# Tuning a minibinder against a DUF4362 domain

The target, from a DUF4362 domain-containing protein of Polyangium: MPSEENGASSCGRETNVHGTGYDAAARACLWDAWLNGSTAGLMITMHTVEGDPISYMMRVRPGPIVDVTEDSRDRFGSPGVTRTTCKTLEKRAGSGDRFGFVLRGCDGRASEIVIP

The starting 64-residue minibinder: QIEAALRLLSPEEKRRLRRYAERYLRRLRRRSGDDDERRPYFSFSFHYEKGGRTYVFYLRFPAQ

Co-folded model of the target and the binder:
């Protein structure tokens, strides 16, 4: 029985195909929640150059921390579902007024997750 | 709109873009001193203009 939160994250869902579908309001919603130490969620489905979807279900919460569930269909990667918890969420300037996300300190590692 | 964006590049163009990104990231890794980190993947975004629009192509590469 899906809830409203499971079917539509509080900040919404973005389906991004090579930049088309970028949702500035949804991304700002998640960023503002991060800055305020609030709880909020956003799903972004990116598509690789080959068209393979990689879904990032992000949930920020007090700590602050961000949980990420990644569902990847990338033919050049390791398809599957991965869950991780990251210590920081950062904005990264993109083209024009757009911004992406960088998640750091995931599962205590220095590695990063980049969503352009 | 979304289906049109999925077909923006031919299969050969997609392969060339991936090969280019692989070569570029390989050169960067040798120079960056980023060898202390364990990463599940490396990512690359390529900006491309066509028909007066800017597109963002996204790729991920497995870690070494």
């Amino acid at each position: 029985m899906p809830s409203e939160e499971n079917g539509a994250s509080s900040c919404g869902r973005e389906t991004n195909v090579h930049g088309t579908g970028y949702d500035a309001a949804a991304r700002a919603c998640l960023w503002d929640a991060w800055l305020n130490g609030s709880t909020a969620g956003l799903m972004i489905t990116m598509h690789t150059v080959e068209g393979d979807p990689i879904s990032y279900m992000m949930r920020v919460r007090p700590g602050p921390i961000v949980d990420v569930t990644e569902d990847s269909r990338d033919r050049f990667g390791s398809p599957g579902v991965t869950r991780t918890t990251c210590k920081t969420l950062e904005k990264r300037a993109g083209s024009g007024d757009r911004f992406g996300f960088v998640l750091r300190g995931c599962d205590g590692r220095a590695s990063e997750i980049v969503i352009p | 709109q979304i289906e049109a964006a999925l077909r923006l590049l031919s299969p050969e163009e997609k392969r060339r873009l991936r090969r280019y990104a692989e070569r570029y990231l390989r050169r960067l890794r040798r120079r960056s001193g980023d060898d202390d980190e364990r990463r599940p993947y490396f990512s690359f975004s390529f900006h491309y203009e066509k028909g007066g629009r800017t597109y963002v192509f996204y790729l991920r590469f497995p870690a070494q």

The binder's first helix rests on target V17, and its second faces target V49, E50 and F76. Its second strand forms backbone hydrogen bonds with target H18 and V49, while a loop and the first strand lie along target A110 to P116. All structures and changes in binding described here are computed, and none has been checked by experiment.

Each mutant is compared with the parent, the best design up to that point.

## The second strand and the helices

V56→L, in the binder's second strand, leaves predicted binding about the same. Leucine keeps valine's backbone hydrogen bond with target H18 and its packing on P116, but loses touch with G19. The larger side chain appears to be tolerated, and the parent stays.

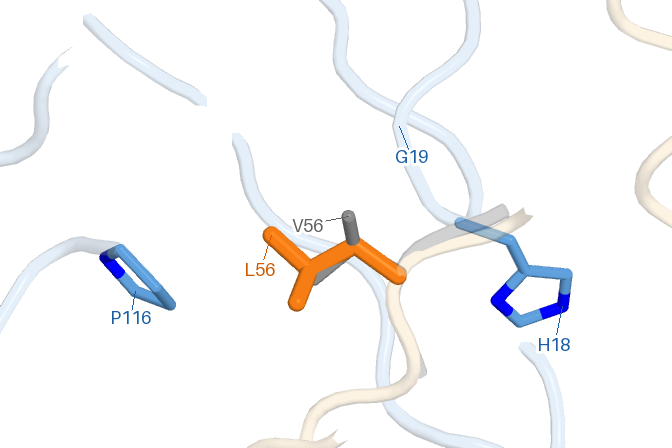
V56→L beside target H18, G19 and P116, with the old side chain in gray, the new one in orange and the target's residues in blue. Only one of the repeated predictions is pictured each time, with dashes for its possible hydrogen bonds; a bond that most other predictions lack is treated as absent in the text.

V56→G is predicted to impair binding. The backbone bond to target H18 survives, but glycine has nothing to pack against G19 or P116. The cost probably comes from that missing cover and from glycine's flexibility, which suits a strand poorly.

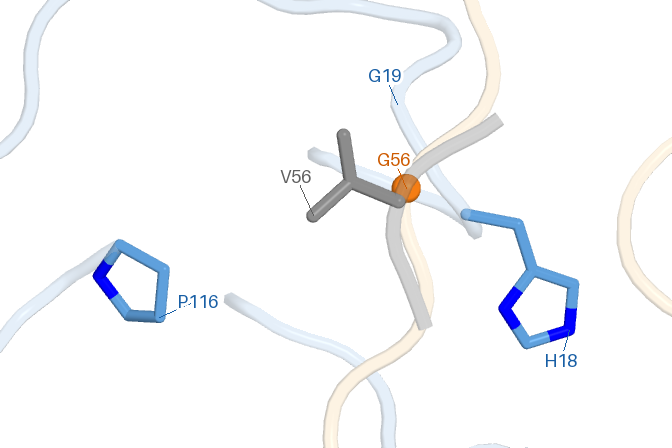
V56→G with target H18, G19 and P116.

With R18→Y, in the second helix, predicted binding is far weaker. The parent's arginine forms a salt bridge with target E50 and lies against F76, whereas the mutant cannot be placed reliably on the target. Tyrosine could in principle pack on an aromatic ring, so the missing positive charge is a likely cause.

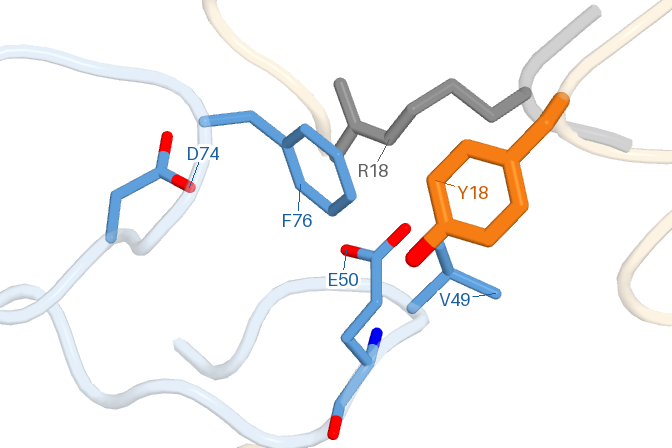
R18→Y laid onto the parent's pose, with target V49, E50, D74 and F76.

Pairing I2→P with V56→L is computed to be favorable, and this mutant becomes the parent. In the first helix, isoleucine packed only on target V17, but proline nestles against T15, V17, T20 and G21, and binder L6 now reaches target H47. L56 again holds H18 and P116. Since V56→L alone was neutral, the proline is the likely source of the gain: its compact ring suits the start of a helix and seems to fit this patch of small residues.

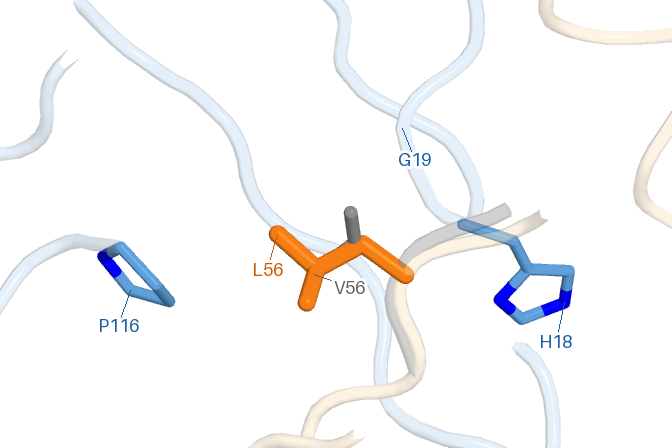
V56→L with target H18, G19 and P116.

Together, L6→N, R18→N, L56→H and L59→T are predicted to diminish binding greatly. No dependable model of the complex emerges. In the parent, L6 packs on target V17, H47 and G51, L56 on P116 and L59 on V49, while R18 pairs with E50. Making those leucines polar while removing the salt bridge offers several plausible causes that cannot be separated.

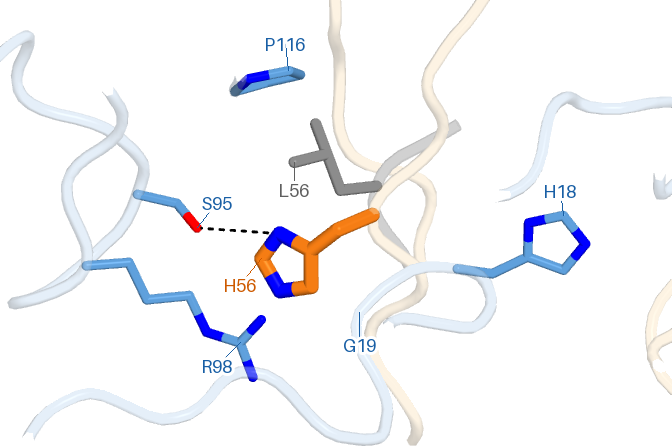
L56→H with target H18, G19, S95, R98 and P116.

The mutant carrying L9→H and R60→M is far inferior by the score. Its position on the target is also unresolved. L9, in the loop between the helices, only grazes target V49, but R60, in the second strand, packs on target I54, hydrogen-bonds to Y56 and forms a salt bridge with E70. Methionine can mimic only the packing, which makes it the stronger suspect, though the histidine may contribute.

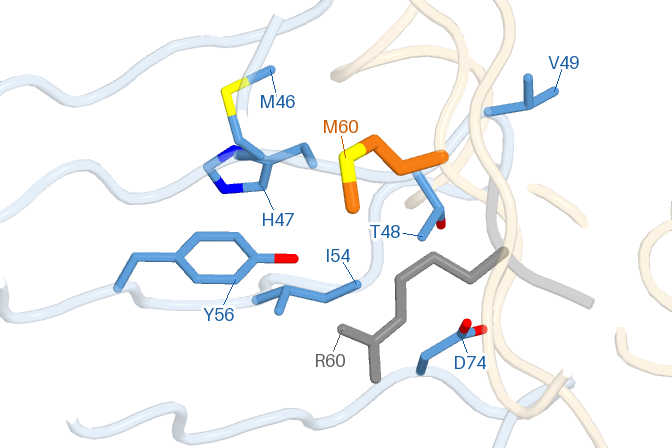
R60→M laid onto the parent's pose, with target residues including I54, Y56 and D74.

## The first helix, the long loop and the first strand

A5→M with D36→K is computed to be strongly unfavorable. Alanine sat on target V17, but methionine lies on H18 instead. Binder L6 follows it, leaving target V17 and H47, and P2 loses T20, which suggests that the bulkier residue displaces the first helix. In the long loop before the first strand, lysine also gives up the aspartate's hydrogen bond to target S111, so either substitution could be responsible.

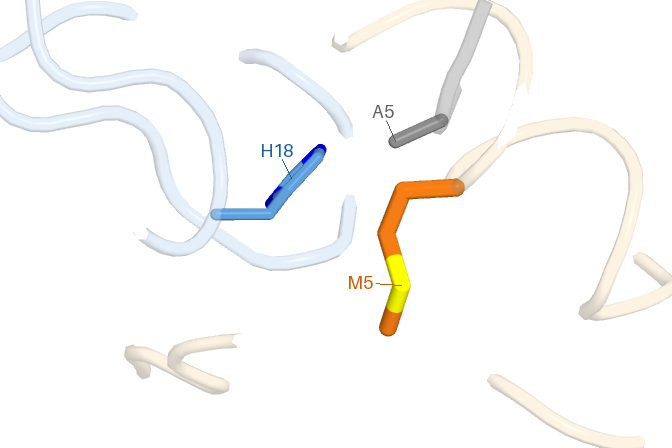
A5→M beside target H18, with the parent binder laid onto the mutant's pose.

The combination P11→E, D35→R, S43→F and F57→I is predicted to improve binding, and all four pass into the new parent. In the first strand, serine barely reached target V114, whereas phenylalanine packs on both I113 and V114. In the second strand, isoleucine keeps F57's contact with target V49 but not with H18, which binder L9 now touches. Positions 11 (second helix) and 35 (long loop) make no lasting target contact before or after. The added hydrophobic packing at 43 is an attractive explanation, but no mutant isolates it.

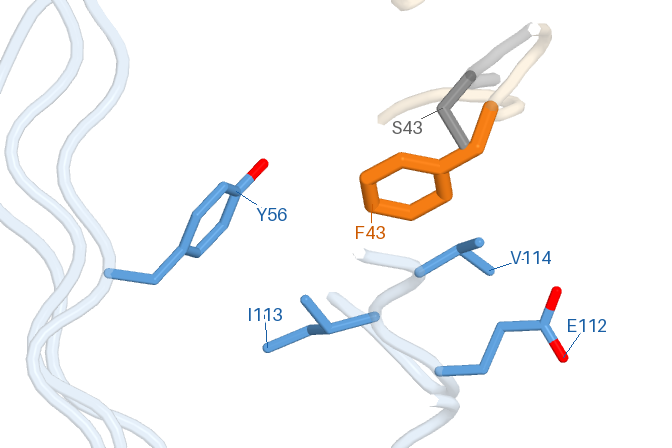
S43→F with target Y56, E112, I113 and V114.

Predicted binding is much weaker with A5→L and R18→L. The mutant has no convincing docked arrangement. Leucine may crowd the place where A5 meets target V17, and at 18 it cannot replace the salt bridge to E50, even if it could pack on V49 and F76. Both ideas fit the earlier mutants at these positions.

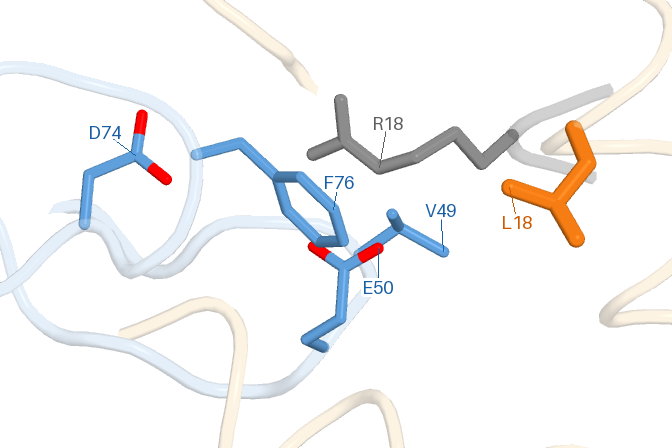
R18→L laid onto the parent's pose, with target V49, E50, D74 and F76.

R39→P with F43→Y makes no appreciable difference to predicted binding, so the parent stays. The loop arginine only brushed target R109 and E112, and proline makes no steady contact. Tyrosine packs on target I113 and V114 as phenylalanine did, suggesting that either ring serves.

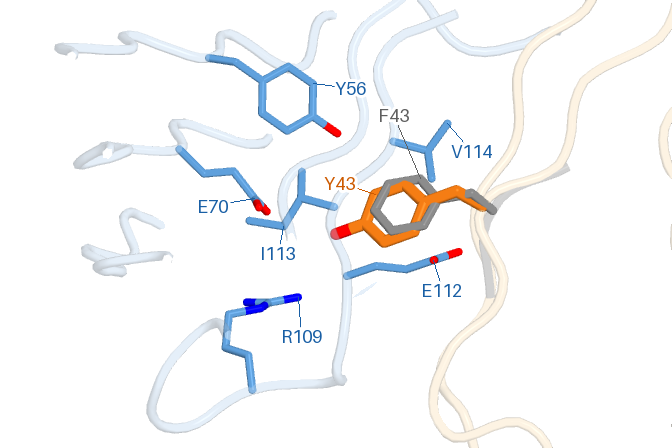
F43→Y with target residues including E112, I113 and V114.

E3→L, in the first helix, is about level with the parent by the score and is not kept. Glutamate skimmed target T15 and V17, and leucine settles on T15. Meanwhile binder K14 loses a hydrogen bond to the backbone of target E50, which may offset any gain.

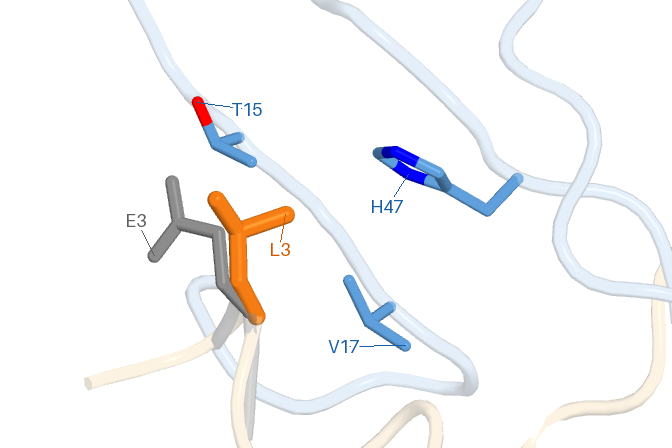
E3→L with target T15, V17 and H47.

## The strand at M46 and P116, and the interface edges

Y58→F, in the second strand, is computed to be neutral and is not adopted. Removing the hydroxyl costs hydrogen bonds to target Y56 and the backbone of V114. The ring still packs on target M46 and P116 and now also on T48 and I54, and the backbone bond with V49 holds. The ring seems to matter more than its hydroxyl.

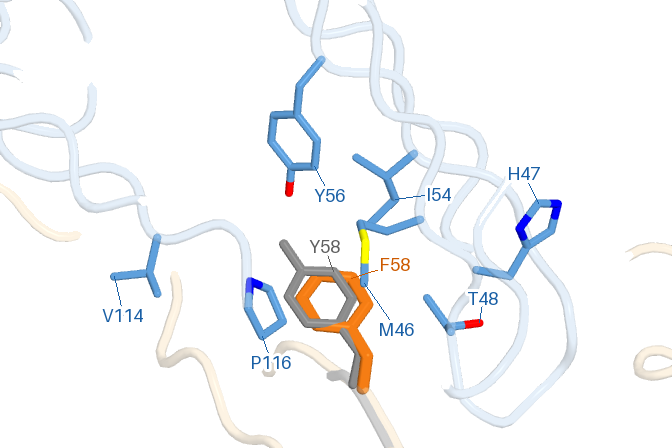
Y58→F with target residues including M46, T48, I54, Y56, V114 and P116.

P40→R, in the long loop, is predicted to boost binding and gives the next parent. The local contacts do not explain this, since proline packed on target R109 and A110, while arginine brings a like charge close to R109. Nearby, binder R38 gains a backbone hydrogen bond with target S111, though it also approaches the positive R104. Removing proline may let the loop settle better, but that same bond has appeared in mutants with no predicted gain.

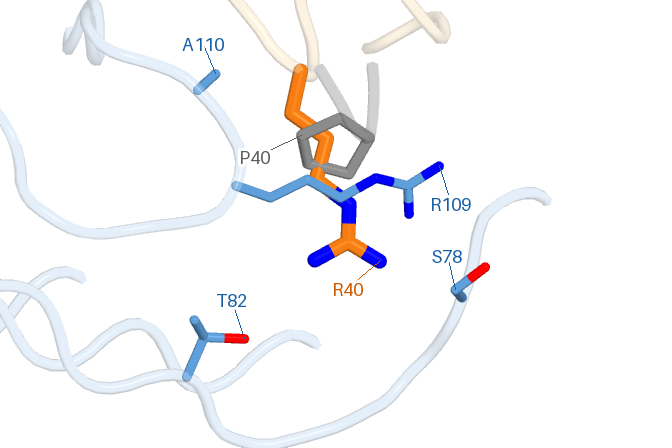
P40→R with target S78, T82, R109 and A110.

A mutant combining E37→F, Y41→L, L56→F and Y58→F is inferior by the score. E37 in the loop and Y41 in the first strand had only glancing contacts, with target A110 and with E70 and S78 respectively, and their replacements hold none. F56 packs on target P116 and keeps the backbone bond to H18, but loses the one this parent makes to G19. F58 retains the tyrosine's contacts, while binder R38 loses its bond to target S111. Y58→F was harmless earlier, so suspicion falls on the other three.

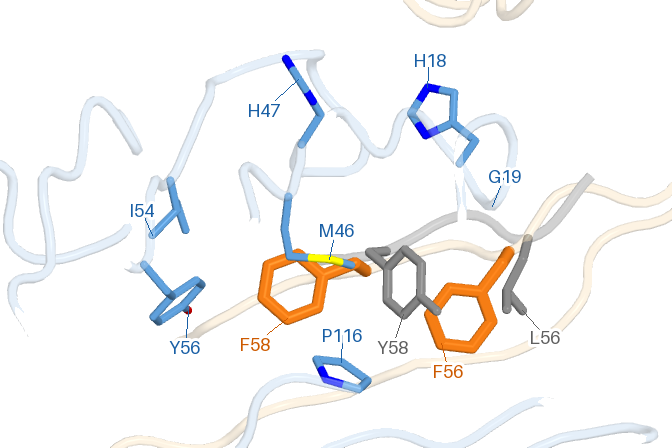
Y58→F and L56→F with target residues including H18, G19, M46 and P116.

Y58→F alone, made in the current parent, leaves predicted binding essentially unchanged and is set aside. Both rings pack on target M46 and P116, with the same backbone bond to V49. Binder R38 loses its backbone bonds to target S111 and E112 without evident cost, perhaps balanced by binder F43 packing on I113 and V114.

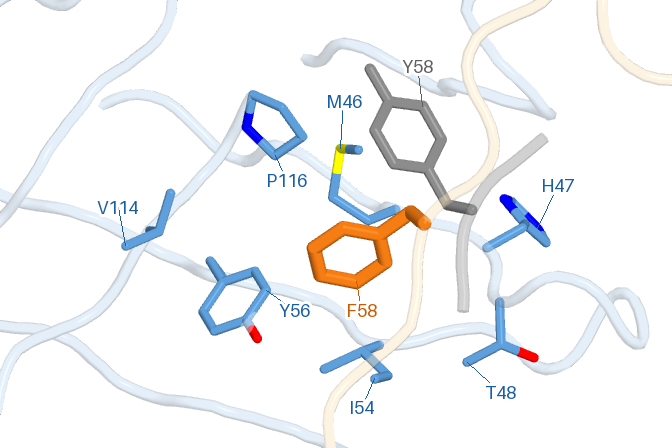
Y58→F with target residues including M46, Y56, V114 and P116.

E3→L in this parent is predicted neither to improve nor to impair binding, and the glutamate stays. A light touch on target T15 becomes proper packing, but this peripheral contact apparently adds little.

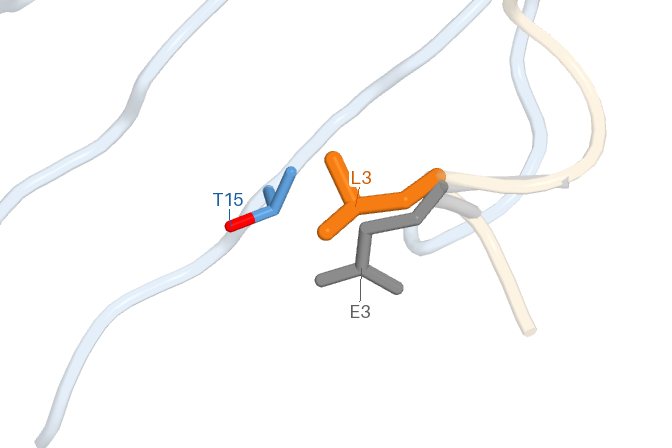
E3→L beside target T15.

## What the target wants

The best design overall carries I2→P, P11→E, D35→R, P40→R, S43→F, V56→L and F57→I: QPEAALRLLSEEEKRRLRRYAERYLRRLRRRSGDRDERRRYFFFSFHYEKGGRTYLIYLRFPAQ

Its predicted binding is far stronger than that of the starting design, and its interface is modelled with confidence.

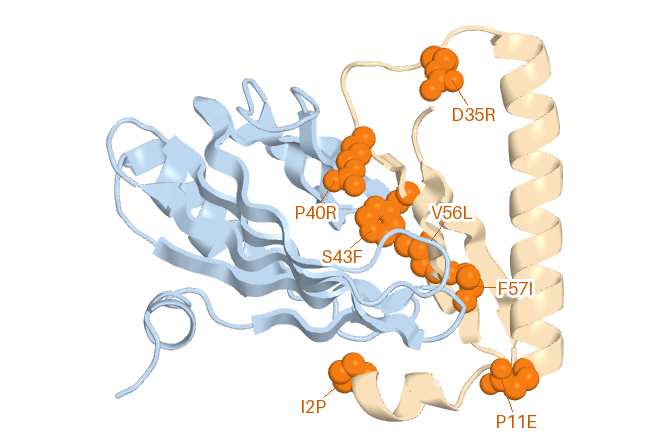
The final complex, with the target in pale blue, the binder in pale orange and the side chains that differ from the start as orange spheres.

The predictions favor a binder strand that hydrogen-bonds to the backbone of target H18, G19 and V49 and presents hydrophobic side chains. That means valine or leucine at 56, nonpolar residues at 57 and 59 against target V49, and tyrosine or phenylalanine at 58 against M46 and P116. Either ring also suits binder position 43, although its placement varies: in the final model, F43 lies on target M46, I54, Y56 and P116.

Around target V17, the favored arrangement is proline at 2, alanine at 5 and leucine at 6. Arginine is preferred at 18, facing target E50 and F76, and probably at 60, facing target Y56 and E70. Arginine also outperforms proline at 40, for unclear reasons, while position 3 accepts glutamate or leucine.

The predictions argue against glycine at 56 and against losing the arginine at 18. On the weaker evidence of combined substitutions, they also discourage bulk at 5, an uncharged residue at 60, and polar replacements for the leucines that cover the target's nonpolar surface.